# Mutations in an antibody Fv against a BolA family protein

A site that mixes charged side chains, exposed hydrophobic groups and a strand backbone asks a binder to cover nonpolar surface while still giving polar groups their partners. The target here, a BolA family transcriptional regulator from Pseudomonadota, posed this problem.

Target sequence: MSVIISAQAMDAALRQRLAPTRLEVIDESYQHAGHAGANDSGVGTHFRVRIAGPAFDGKTRVARHRLVYDALQDFIDQGVHAIAIEVL

Starting design: VH: QVQLVQSGAEVKKPGASVKVSCKASGYTFTKYYINWMRQAPGQGLEWMGWIRANNGDTTYADKFQGRVTFTLDTSISTAYMELSRLRSDDTAVYYCARVRNILLGEFDYWGQGTLVTVSS VL: DVVMTQSPLSLPVTLGQPASISCRSSQSYESEFYPTMLHWYLQKPGQSPQLLIYLIELRASGVPDRFSGSGSGTDFTLKISRVEAEDVGVYYCMQYLQLRATFGQGTKLEIK

Folding the sequences together gives this model.
Amino acid sequence: MSVIISAQAMDAALRQRLAPTRLEVIDESYQHAGHAGANDSGVGTHFRVRIAGPAFDGKTRVARHRLVYDALQDFIDQGVHAIAIEVL
Amino acid sequence: QVQLVQSGAEVKKPGASVKVSCKASGYTFTKYYINWMRQAPGQGLEWMGWIRANNGDTTYADKFQGRVTFTLDTSISTAYMELSRLRSDDTAVYYCARVRNILLGEFDYWGQGTLVTVSS
Amino acid sequence: DVVMTQSPLSLPVTLGQPASISCRSSQSYESEFYPTMLHWYLQKPGQSPQLLIYLIELRASGVPDRFSGSGSGTDFTLKISRVEAEDVGVYYCMQYLQLRATFGQGTKLEIK
């Protein structure tokens, strides 16, 4: 149903869903608190995903990004505003 | 079998308001955003904004800010768009569309459209 | 504000021949860490728009592989390798930036 938005929860989900060989999820939300736009959300809104694994083999950059976005859709549904993706 | 079914055509006088409904079926309504677009006769598509079905958060395009309101009735999986202080140049077909992923913004299913005619 | 400019606005094409539609954005926030949210829609005569291509190059469900998308920066292209009669309609590009959508003015593809 609903998920808790945290780097730890997203890390666990990505490990389960994509079986990466390397993974780091970094919460960058505090860097964006008070940003333009009406709502100030200081926690759990902006993340960086650094990831490697066989799931990315043979995919274009676009397809790799989509793969991560699809794997995190329930977090996005709950209010993640941005996900930066570094495929290592 | 995702489907979005909109309310029927409306004829309105200048200065009135119109409320268009968009009833969703075939998916979990509260997991997706609904975007609203319009298309004046013979013209292109114009984005009006979105509503988040799980909590009612909205964003309106600057052009419509102050005149448009999006609302929900989640018990019947329905989104509404109300446009007030109608003018003749608001004559258009109004569309709702589902956004598959709000961070990517692909509108994957569209309603059939609702013609709103504003004339004196 | 973002402006999306399509070229050409009218595109007569002979059946079985290729077609190409250009879309230019006045702004881009292209980054190696974020996808470029550039999408294409087809509005067949008398119908609602339908998603054709998303994220520059990915085909929506049920879209034939004669449709392809490409581009980077501010310049994007939709190609049809062999135009069929069912491809008639108006093609729109749309850029999705900061959760806001901006459509191009449309390209009307006709058989001739």

All structures and outcomes came from computation, with effects judged by scoring the interface, and none was measured experimentally. Residues are numbered sequentially along each chain, not by an antibody convention.

## Trial 1: light p.Gln98Asp

Light Gln98, in CDR-L3, had no stable contact with the target. With aspartate in its place, the variant scored level with the starting design and was set aside. Asp98 likewise found no partner.

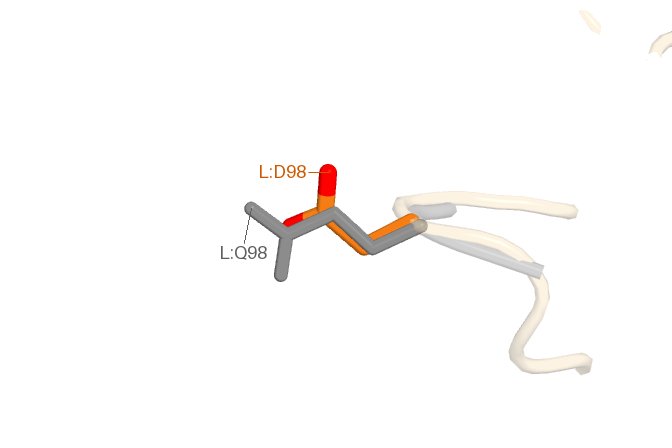
Light p.Gln98Asp, with the old side chain gray and the new one orange; target residues, blue in other close-ups, are too distant to appear. Only one of the repeated predictions is pictured each time, with dashes for its possible hydrogen bonds; some don't hold up in repeat predictions, and the text doesn't count them.

## Trial 2: heavy p.Lys31Arg with light p.Pro35Ile and p.Leu99Gln

Heavy Lys31 in CDR-H1 grazed target Asp77, light Pro35 in CDR-L1 rested against target His65 and Tyr69, and light Leu99 in CDR-L3 made no lasting contact. Together the mutations were predicted to improve binding, and the variant became the working design.

Heavy Arg31 formed a salt bridge with target Asp77, light Ile35 lay against target Arg61, Val62 and His65, and light Gln99 remained unengaged. Heavy Asn101 also reached target Gln73 and Ile76, and light Phe33 reached target Arg48, while light Leu55 left target Val62. Either the charge pair or the branched hydrophobic side chain may have helped, but neither was tested alone.

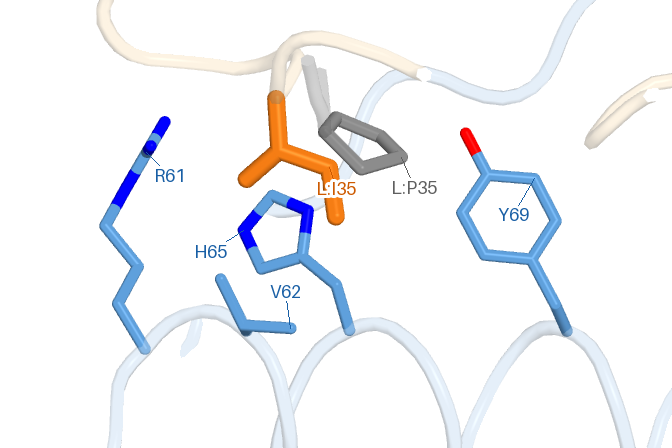
Light p.Pro35Ile beside target Arg61, Val62, His65 and Tyr69.

## Trial 3: light p.Thr36Ala

Light Thr36, in CDR-L1, lacked a persistent target contact. The alanine variant scored above the working design and replaced it. Ala36 made no stable contact either, so the contacts did not explain the gain.

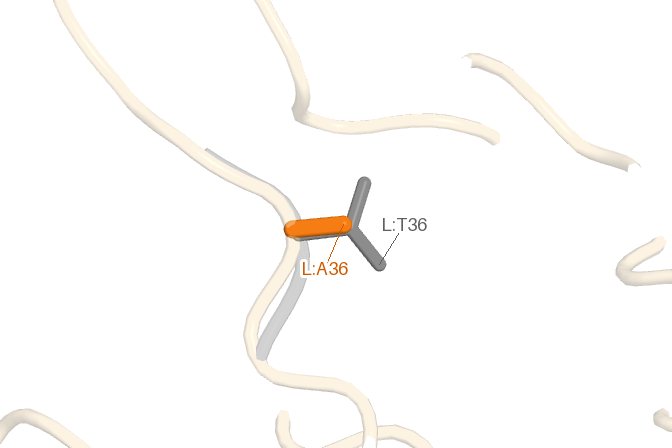
Light p.Thr36Ala, with no target residue near enough to draw.

## Trial 4: heavy p.Arg100Lys, p.Asn101Thr and p.Leu104Tyr

In CDR-H3, heavy Arg100 formed a salt bridge with target Asp70 while lying near the like charge of target Arg66. Heavy Asn101 hydrogen-bonded to target Gln73 and touched Ile76, and heavy Leu104 leaned on target Tyr69. Replacing all three was predicted to weaken binding greatly, and the mutations were discarded.

Lys100 had no stable partner, Thr101 only brushed target Gln73, and Tyr104 stayed against target Tyr69. Among other shifts, heavy Leu103 lost target Ile83. Losing the salt bridge and hydrogen bond plausibly contributed, although no single mutation could be blamed.

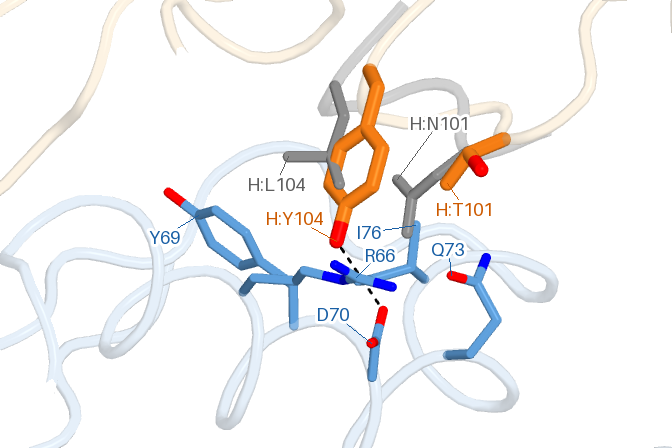
Heavy p.Leu104Tyr and p.Asn101Thr with target Arg66, Tyr69, Asp70, Gln73 and Ile76.

## Trial 5: light p.Gln98Asp

Light Gln98, still without a target partner, was changed to aspartate in the updated working design. Predicted binding was essentially unchanged, and glutamine was retained. Asp98 again made no stable contact, consistent with a position outside the interface.

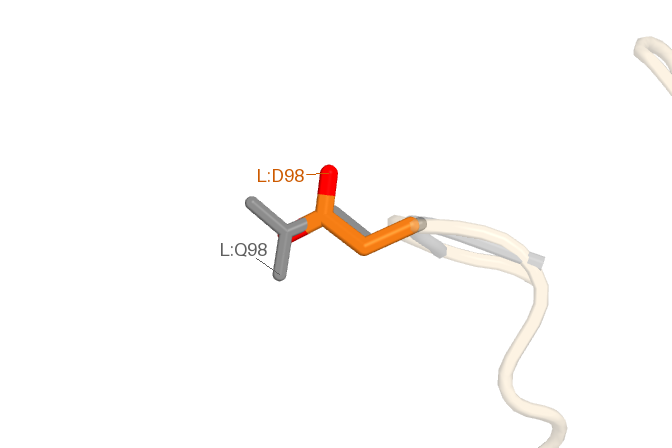
Light p.Gln98Asp, with no target residue within drawing distance.

## Trial 6: light p.Tyr34Trp

Light Tyr34, in CDR-L1, lay against target Ile83 and Ala84, and its backbone hydrogen-bonded to target Arg61. Tryptophan was predicted to impair binding and was not kept.

Trp34 preserved those contacts and added target Ala82, but light Phe33 lost its packing against target Ile85, and light Ile35 lost target Arg61. The larger ring may have displaced its neighbours in the loop.

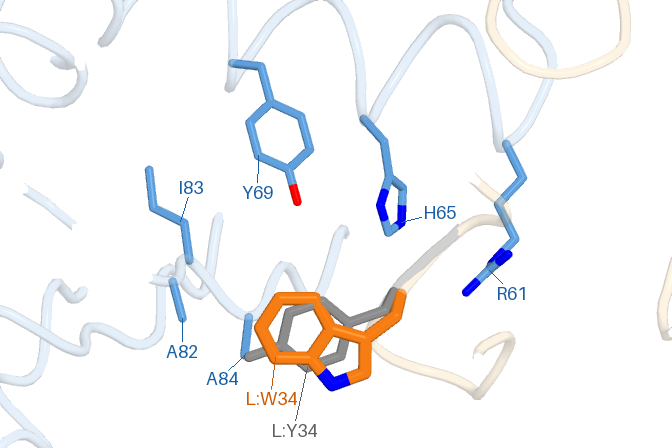
Light p.Tyr34Trp near target Arg61, Ala82, Ile83 and Ala84.

## Trial 7: light p.Glu57Arg

Light Glu57, in CDR-L2, hydrogen-bonded to target Thr60 and sat against both Thr60 and Val62. The arginine variant scored far below the working design and was dropped.

Arg57 kept only a glancing contact with target Thr60. A carboxylate can accept a hydrogen bond from threonine, whereas a guanidinium group cannot. Positive charge was probably also unwelcome near the target helix bearing Arg61 and Arg66.

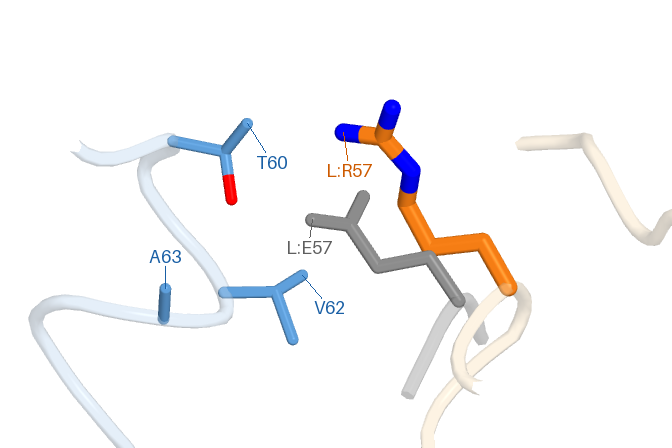
Light p.Glu57Arg beside target Thr60, Val62 and Ala63.

## Trial 8: light p.Tyr34Phe

This mutation removed the hydroxyl from light Tyr34, which contacted target Ile83, Ala84 and, through its backbone, Arg61. The variant scored on a par with the working design, which stood. Phe34 made the same contacts, suggesting that the hydroxyl was dispensable and that a single ring fitted better than the fused rings of tryptophan.

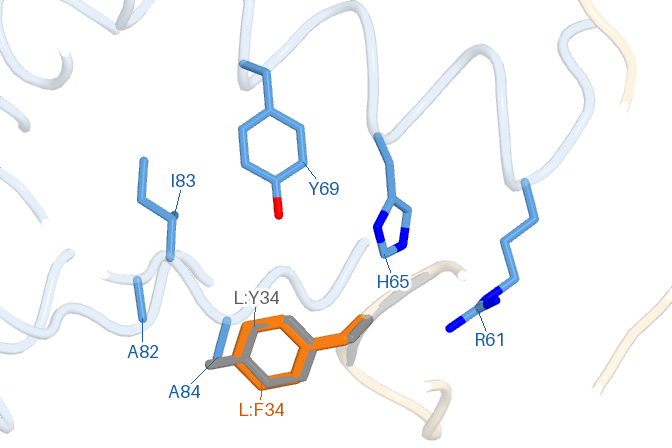
Light p.Tyr34Phe near target Arg61, Ile83 and Ala84.

## Trial 9: light p.Phe33Tyr

Light Phe33, in CDR-L1, covered target strand residues Arg48, Ala84, Ile85 and Glu86, and shared a main-chain hydrogen bond with Ile85. Adding a hydroxyl left predicted binding about the same, and the mutation was not adopted.

Tyr33 retained that bond and all the packing except against target Ile85. Light Tyr34 gained a hydrogen bond to the backbone of target Ala84, while light Tyr54 lost one to target Arg66. Such changes may have offset each other.

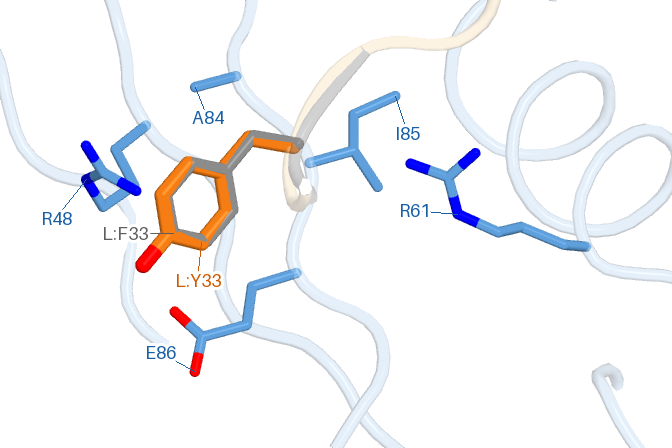
Light p.Phe33Tyr with target Arg48, Arg61, Ala84, Ile85 and Glu86.

## Trial 10: heavy p.Leu103Phe

Heavy Leu103, in CDR-H3, nestled among target Tyr69, Ile76, His81 and Ile83. Phenylalanine was predicted to impair binding severely, so leucine stayed.

Phe103 touched the same residues plus target Val80 and Ala82, and heavy Arg100 gained a salt bridge with target Asp77. These contacts did not account for the loss. Possibly the rigid, flat ring suited the site less well than a branched aliphatic chain.

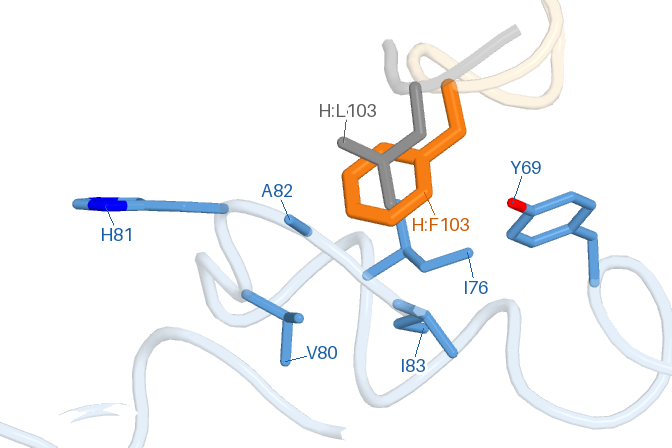
Heavy p.Leu103Phe among target Tyr69, Ile76, Val80, His81, Ala82 and Ile83.

## Trial 11: heavy p.Ala53Asn

Heavy Ala53, in CDR-H2, had no lasting contact with the target. Asparagine made no appreciable difference to predicted binding and was not carried forward. Its amide found no stable target partner, which probably explained the indifference.

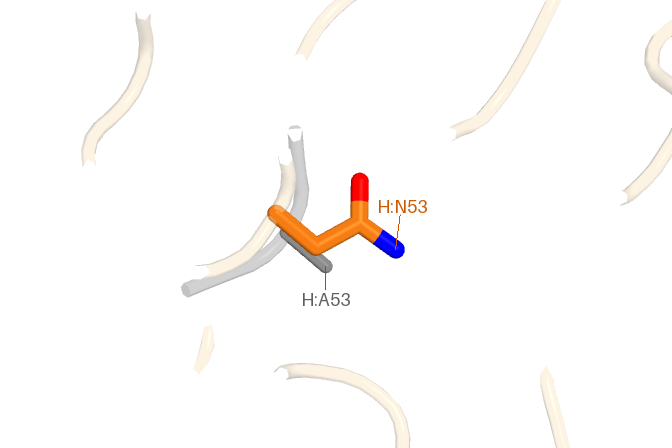
Heavy p.Ala53Asn, with no target residue close enough to show.

## Trial 12: heavy p.Leu103Phe with light p.Ile35Pro and p.Met37Ala

Heavy Leu103 contacted target Tyr69, Ile76, His81 and Ile83. In CDR-L1, light Ile35 met target Arg61, Val62 and His65, and light Met37 met target Tyr69. The combination scored far below the working design and was rejected.

Phe103 added target Ala82, Pro35 returned to target His65 and Tyr69, and Ala37 lost contact. Light Phe33 also left target Arg48, and light Tyr54 lost its hydrogen bond to target Arg66. Because heavy p.Leu103Phe alone had caused a large drop, the cost of the light-chain mutations remained uncertain.

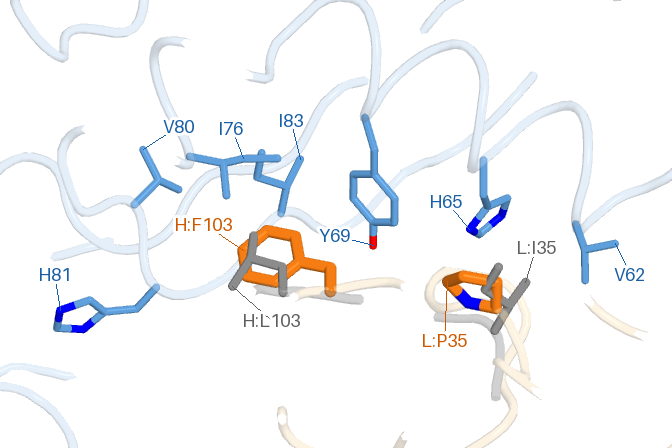
Heavy p.Leu103Phe and light p.Ile35Pro with target Val62, His65, Tyr69, Ile76, His81 and Ile83.

## Trial 13: light p.Glu32Arg, p.Phe33Tyr and p.Ile35Arg

The backbone of light Glu32 hydrogen-bonded to target Arg61, light Phe33 lay across the target strands, and light Ile35 adjoined target Arg61, Val62 and His65. These CDR-L1 mutations were predicted to weaken binding sharply and were not retained.

The variant could not be placed reliably on the target, so its contacts were unknown. Since p.Phe33Tyr alone had been neutral, the two arginines were the likelier cause, perhaps through repulsion by target Arg61.

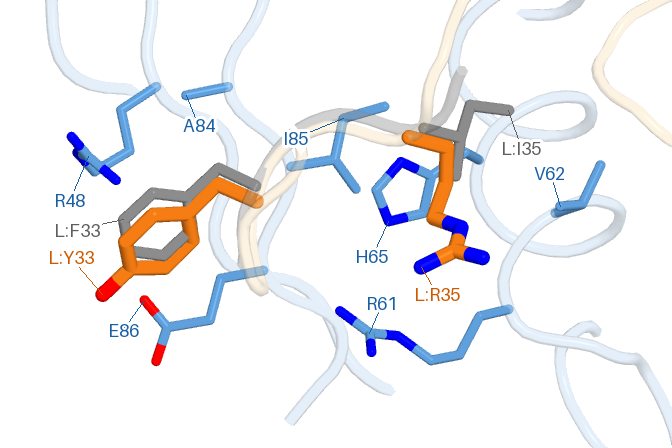
Light p.Phe33Tyr and p.Ile35Arg with target Arg48, Arg61, Val62, His65 and Ile85.

## Trial 14: heavy p.Val99Gly

Heavy Val99, at the base of CDR-H3, made no persistent target contact. Glycine was predicted to strengthen binding and entered the working design.

Gly99 made no stable contact itself, but heavy Arg52 and Asn54 gained hydrogen bonds to the backbone of target Ile76 and Asp77, respectively. Heavy Arg100 settled against target Gln73 and away from target Arg66, which also lost its contact with light Leu58. Removing the side chain may have let the heavy-chain loops seat more favourably.

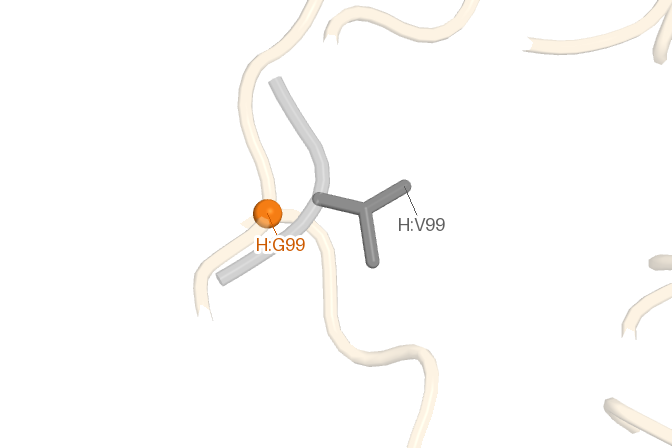
Heavy p.Val99Gly, with no target residue near enough to appear.

## Trial 15: heavy p.Leu103Phe

With heavy Gly99 in place, heavy Leu103 still sat among target Tyr69, Ile76, His81 and Ile83. The phenylalanine variant scored far below the working design and was discarded. This time Phe103 reached only target Tyr69 and Ala82. It had now fared badly with both broader and narrower contact, supporting a mismatch of shape.

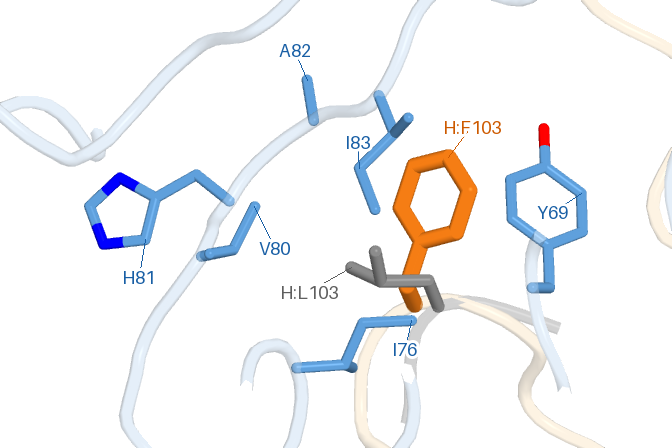
Heavy p.Leu103Phe with target Tyr69, Ile76, His81, Ala82 and Ile83.

## The resulting design and what the predictions favoured

The best design came from trial 14 and scored far above the start, with a confidently predicted interface. It carried heavy p.Lys31Arg and p.Val99Gly, and light p.Pro35Ile, p.Thr36Ala and p.Leu99Gln.

Final design: VH: QVQLVQSGAEVKKPGASVKVSCKASGYTFTRYYINWMRQAPGQGLEWMGWIRANNGDTTYADKFQGRVTFTLDTSISTAYMELSRLRSDDTAVYYCARGRNILLGEFDYWGQGTLVTVSS VL: DVVMTQSPLSLPVTLGQPASISCRSSQSYESEFYIAMLHWYLQKPGQSPQLLIYLIELRASGVPDRFSGSGSGTDFTLKISRVEAEDVGVYYCMQYLQQRATFGQGTKLEIK

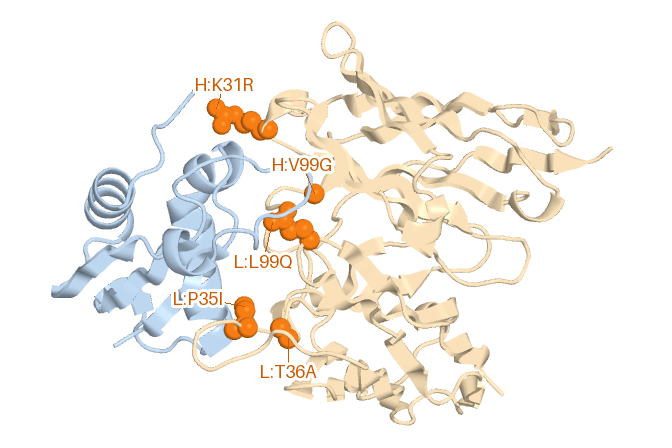
The final complex, with the target pale blue, the binder pale orange and side chains that differ from the start as orange spheres.

CDR-H3 and CDR-L1 carried much of the modelled interface. In the heavy chain, the predictions favoured leucine at 103, between target Tyr69, Ile76, His81 and Ile83, with Leu104 also against Tyr69. Polar heavy residues Arg52, Asn54, Arg100 and Asn101 engaged the target stretch from Gln73 to Asp77.

In the light chain, they favoured phenylalanine or tyrosine at 33 and 34 along the target strand, and glutamate at 57 beside target Thr60. Isoleucine at 35 appeared to suit the target helix, although it was never tested alone. Small residues were favoured at light 36 and heavy 99, even without direct contact.

The predictions argued against bulkier side chains at heavy 103 and light 34, against replacing heavy Arg100, Asn101 and Leu104 together, and against new arginines facing the target surface around Arg61 and Arg66.